Q: The target is the ribosomal silencing factor RsfS from Clostridia.

Target sequence: MLKQIVKVLDDKKSIDICVLKIDRISTIADYFVICSGTSVTHTKAIADELEEKMRESGLELLHKEGYDFGKWILMDYGSVIVHIFTKEERNFYDLERIWADAEKIGVDNLLQVNYNNT

Starting minibinder: SEIRERLREVYVRFVNALQRLVSGDNPEKKEVKKEALEGFIELLKTGEDFEEIAESITELIEERFPVSDEEAKEEFKQILIELVEALEEERRR

In silico complex, binder last:
């Protein structure tokens, strides 16, 4: 599930994909996935593509919030919660700082396309 | 688990309610929304004193948003009550 989500976000040109492993510090999920779009049009397009690709794989979207507004879209896949922000909204809330005690998972390792340990 | 699902649903409701609070470009109201999110996430980290933190968030929202937002404020209060109840149930397990 996690690798699939990250691949779709990367294919849709999401910016600064960040994966936080939160399972040891909160009960709500195993991972947060945070990324940015360049506009509300782009954030909605990322959300649409993710929902389509995950449905094709038989993976159900449980909740979707903030789509109409488009500056902060939450997509709940149960063990993974995806946050799609515009850059301005992401920088304002700074969710990564709030979860700074979480382990970050290397996105390049999840994609296995450009394994580059630099 | 039932507790994981309950907490996740409460988080989803919180994010929705936060987005519906009308702040426009008012920096004080925007900062309140950021502070509320920070406090809510602190509660999700299974910390201590979550009743006191939840009251603090409720007071912050009531103080900084106008009376015309009473339905949104009441929704926040209900969400925080449900969060505290779910966290208490988790602690007992």
């Amino acid at each position: 599930m996690l690798k699939q989500i990250v691949k779709v976000l990367d294919d849709k040109k999401s910016i600064d994909i960040c994966v936080l492993k939160i399972d040891r510090i909160s009960t709500i999920a195993d991972y947060f996935v945070i990324c940015s779009g360049t506009s509300v049009t782009h954030t909605k397009a990322i959300a649409d593509e993710l929902e389509e690709k995950m449905r094709e794989s038989g993976l159900e979207l449980l909740h979707k919030e903030g789509y109409d507004f488009g500056k902060w879209i939450l997509m709940d896949y149960g063990s993974v919660i995806v946050h799609i922000f515009t850059k301005e909204e992401r920088n304002f809330y700074d969710l990564e700082r709030i979860w700074a005690d979480a382990e970050k998972i290397g996105v390049d390792n999840l994609l296995q396309v450009n394994y580059n340990n630099t | 688990s039932e507790i994981r699902e309950r907490l996740r649903e409460v988080y989803v409701r919180f994010v929705n309610a936060l987005q519906r609070l009308v702040s426009g470009d008012n920096p004080e109201k925007k900062e309140v929304k950021k502070e509320a999110l920070e406090g809510f996430i602190e509660l999700l980290k299974t910390g201590e004193d979550f009743e006191e933190i939840a009251e603090s968030i409720t007071e912050l929202i009531e103080e900084r948003f106008p009376v015309s937002d009473e339905e949104a404020k009441e929704e926040f209060k209900q969400i925080l009550i449900e969060l505290v109840e779910a966290l208490e149930e988790e602690r007992r397990r």

A: All structures and binding outcomes here are predicted rather than measured.

Q: Against the starting binder, how would you tag the E9D, L18F, K45G variant: better, worse or tie?

A: Far worse, by prediction. Binder K45 lies against target W99, hydrogen-bonds to the I98 backbone and forms a salt bridge with D101; glycine does none of this. The other mutations loosen contact with target H63, W72 and Y93, so all three may contribute.

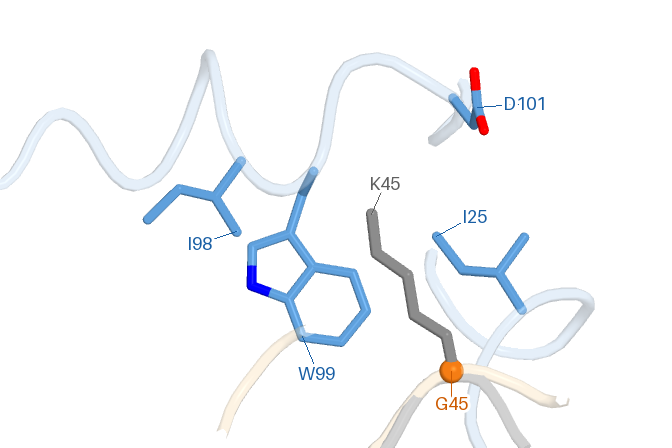
K45G near target I25, I98, W99 and D101, with the old side chain gray, the new orange and the target blue. Here and below, any dashes link polar atoms that lie close in one sampled model; the text follows the consensus of the predictions, so the two can differ.

Q: Do V15Y and L37M compromise recognition of the target?

A: Yes, predicted recognition suffers badly. Binder Y15 reaches more target residues, but M37 loses target Y93, and binder L18 loses target W72. The bulky tyrosine may disturb neighbouring packing.

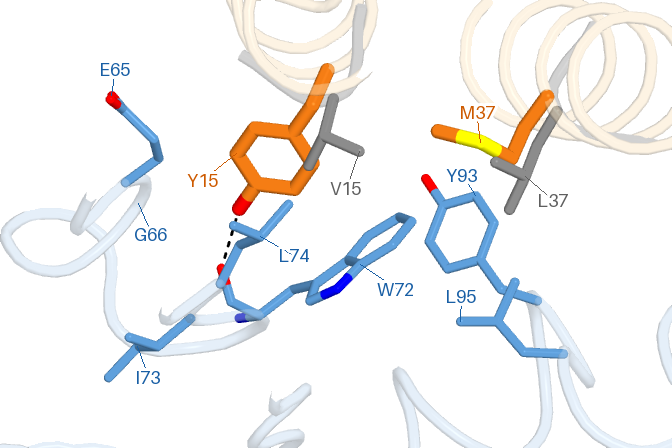
V15Y and L37M near target E65, W72, L74 and Y93.

Q: Does the N16Q, E90D variant outperform the incumbent?

A: No, modelled performance is on par. Glutamine preserves the hydrogen bond to target E65, while the shorter aspartate gives up one to target T27, which appears dispensable.

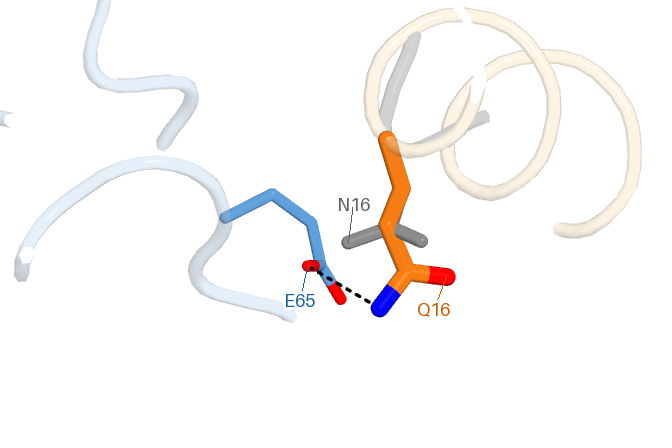
N16Q beside target E65.

Q: A colleague thinks Y11E, E31R and L37F weaken binding. Do they?

A: Yes, predicted binding falls steeply. Binder Y11 nestles among target I28, F32, L74 and I81 and hydrogen-bonds to H83. Glutamate keeps only I28 and L74, probably placing a charge in greasy surroundings. Binder F37 adds contacts without rescuing the variant, and position 31 still only grazes the target.

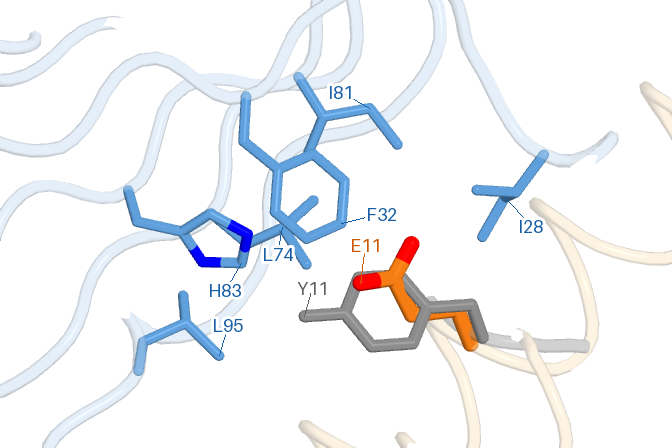
Y11E among target I28, F32, L74, I81 and H83.

Q: What is the net effect of E31Y with K45L?

A: Essentially none is predicted. Leucine forfeits lysine's polar bonds but keeps target W99 and adds I25, while tyrosine settles against target F92. New packing may offset the lost bonds.

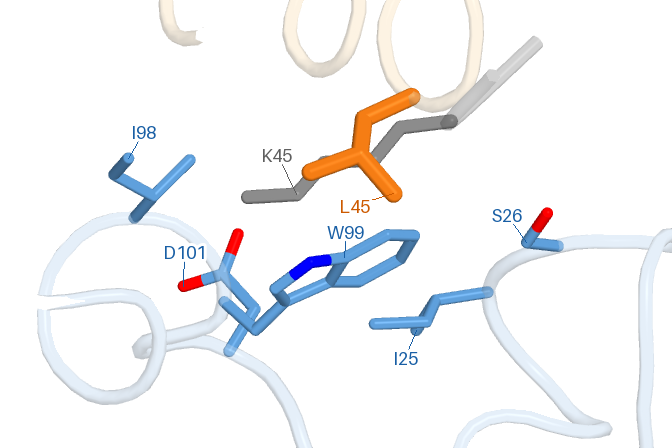
K45L near target I25, I98, W99 and D101.

Q: Better, worse or tie for E9R, K30A and K33R?

A: A computed tie. Binder positions 9 and 30 still touch target H63 and F92, respectively. A new hydrogen bond from binder R33 to target Y93 brings no evident advantage.

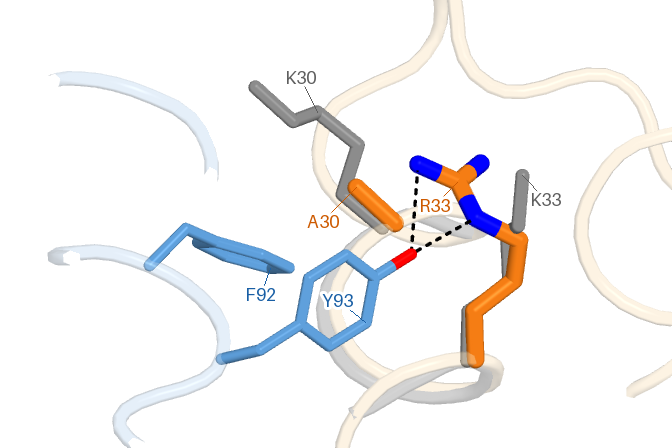
K30A and K33R beside target F92 and Y93.

Q: Does S23A compromise recognition?

A: No, predicted recognition is about the same. Neither side chain at this helix 1 position makes lasting contact with the target.

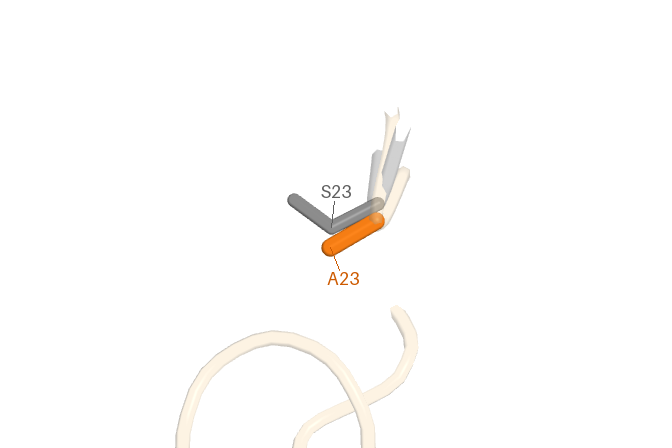
S23A, with no target residue close enough to show.

Q: Is it correct that the R8N, Y11M variant outperforms the incumbent?

A: No, it is predicted to underperform severely. Asparagine loses the salt bridge to target D76 and contact with G78 and I81. Methionine, though hydrophobic, misses target F32 and H83. Either loss could be responsible.

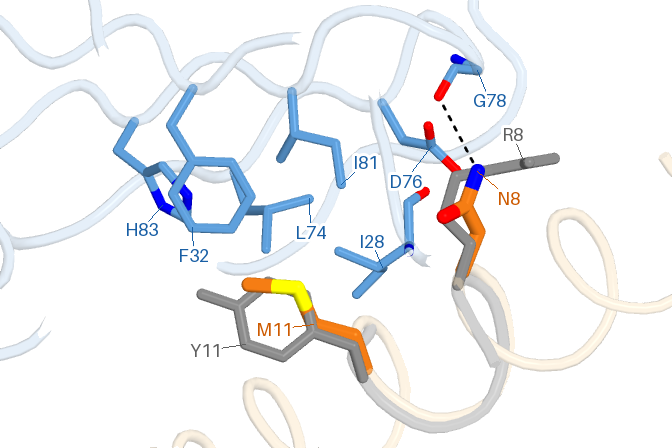
R8N and Y11M near target F32, D76, I81 and H83.

Q: My colleague expects poorer binding from K33A. Your opinion?

A: Predicted binding is stronger, and this becomes the incumbent. Both side chains merely brush target Y93, so direct contacts do not explain it. Elsewhere, binder K30 gains a salt bridge to target E89, but that also appears in losing variants.

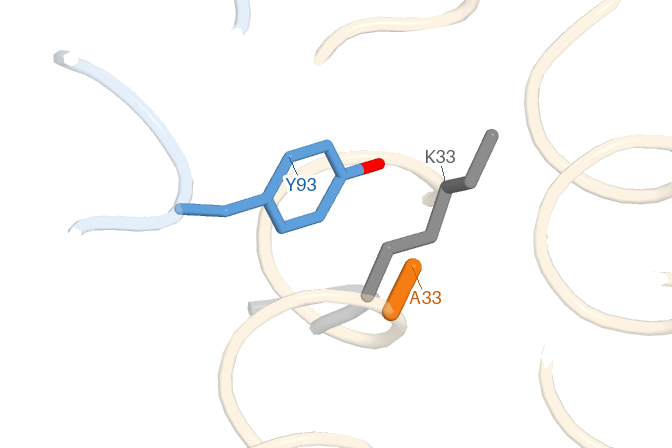
K33A beside target Y93.

Q: With K33A carried forward, what do K30N and E90K do overall?

A: They leave modelled binding about level. Asparagine drops the bridge to target E89 but stays against F92, and lysine retains a hydrogen bond to target T27. That bridge seems inessential.

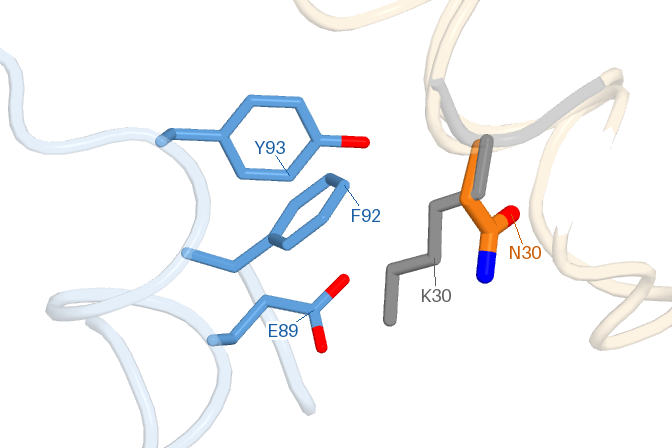
K30N near target E89, F92 and Y93.

Q: Which tag fits L18V, V22I and I41A?

A: Better, by prediction, and all three are kept. Binder V18 now rests on target W72, and I22 reaches target F69 and Y93. Binder A41 gives up target I98 but keeps W99. A closer fit to the aromatic surface is plausible, though no mutation is isolated.

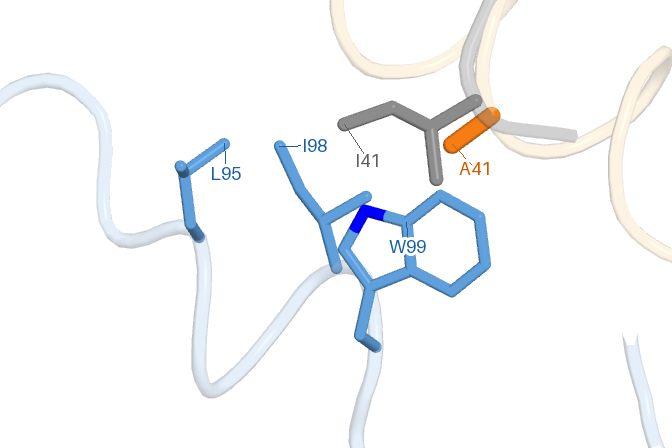
I41A near target L95, I98 and W99.

Q: Is recognition compromised by N16R, A41I and K45N?

A: Yes, heavily, in the prediction. Arginine forms a salt bridge with target E65 and isoleucine regains target I98. However, asparagine loses the bonds to target I98 and D101, and binder Q19 lets go of target E65. These losses may outweigh the gains.

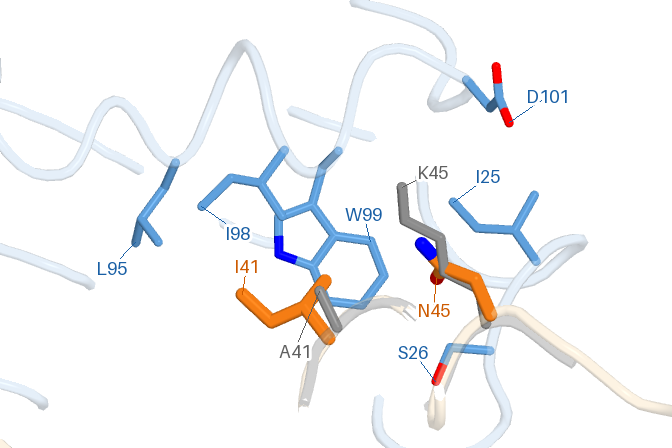
K45N and A41I near target I98, W99 and D101.

Q: Does the T58A, R93Q variant outperform the incumbent?

A: Yes, it is predicted to, and both mutations are carried forward. Neither binder position, one in helix 3 and one at the chain's end, steadily touches the target before or after, so contacts leave the gain unexplained.

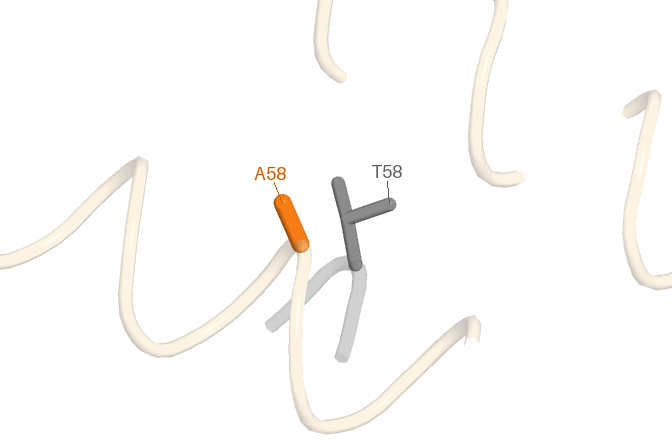
T58A, with no target residue near enough to draw.

Q: Would E31K with A33E bind more poorly, as my colleague suspects?

A: Yes, computed binding is weaker. Binder position 31, which by now leans on target F92, largely loses that contact, and binder K34 loses target Y93. Position 33 remains marginal, so any effect of its charge is probably indirect.

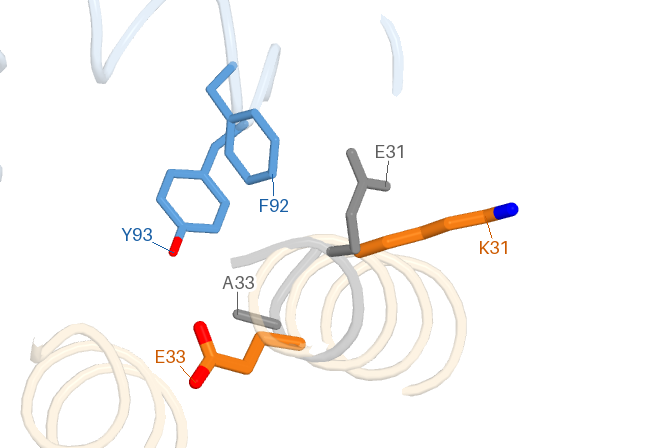
E31K and A33E beside target F92 and Y93.

Q: What is the net effect of Y11M, K30N and E38R?

A: A net loss in predicted binding. Methionine keeps only target I81, surrendering I28, F32 and H83. Binder N30 loses the bridge to target E89, while R38 stays against target I98. Since K30N is tolerated in an earlier variant, Y11M is a likelier cause, though the charge reversal at 38 may matter too.

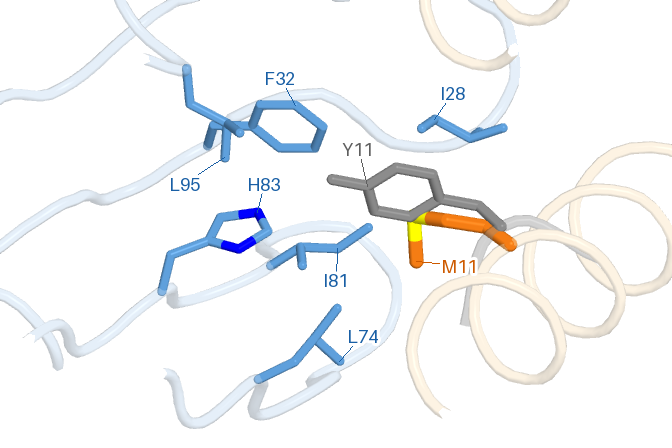
Y11M among target I28, F32, I81 and H83.

Q: And Q19T with K45Q: better, worse or tie?

A: A predicted tie, so the incumbent stays. Threonine loses hydrogen bonds to the target backbone but sits against G66, F69 and W72. Binder Q45 loses the bridge to target D101 yet keeps W99 and the I98 backbone bond, suggesting that a charge here is optional.

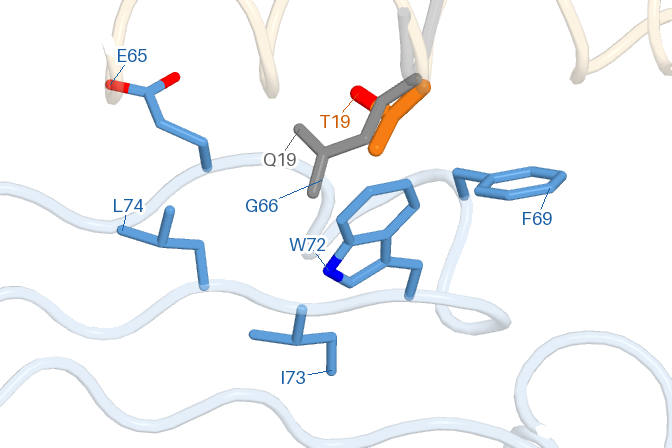
Q19T near target E65, G66, F69 and W72.

Q: Which design comes out best overall?

A: The one carrying L18V, V22I, K33A, I41A, T58A and R93Q. It is predicted to bind far better than the start, with a confidently modelled interface.

Final sequence: SEIRERLREVYVRFVNAVQRLISGDNPEKKEVAKEALEGFAELLKTGEDFEEIAESIAELIEERFPVSDEEAKEEFKQILIELVEALEEERRQ

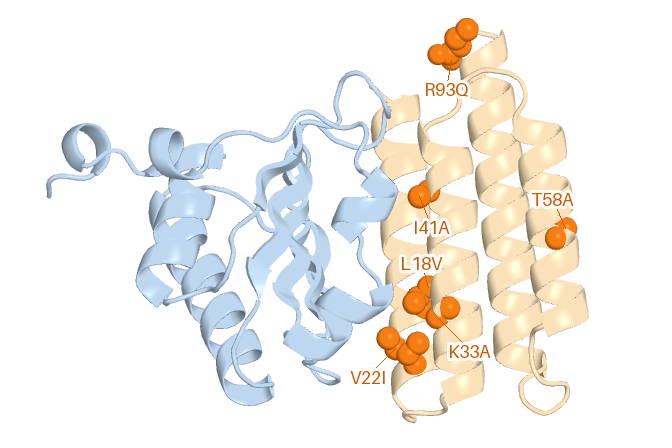
The final complex, with the target pale blue, the binder pale orange and side chains that differ from the start as orange spheres.

Q: What does this target want from a binder?

A: The predictions favor two helices covering its hydrophobic surface, supported by polar bonds. On helix 1, they favor tyrosine at 11, whose ring and hydroxyl suit target F32, I81 and H83. Binder R4 and R8 pair with target D30 and D76, and an amide at 16 bonds to target E65. Modest branched side chains at 15, 18 and 22 fit around target W72, F69 and Y93.

On helix 2, they favor leucine at 37 against target W72 and Y93, and alanine at 33 and 41. Binder position 45 accepts lysine, glutamine or leucine against target W99.

They argue against replacing binder Y11 with glutamate or methionine, shortening R8, putting aromatics at 15 or 18, or using glycine or asparagine at 45. Each warning comes from combined mutations, so individual blame remains an inference. Extra contacts alone do not reliably improve predicted binding.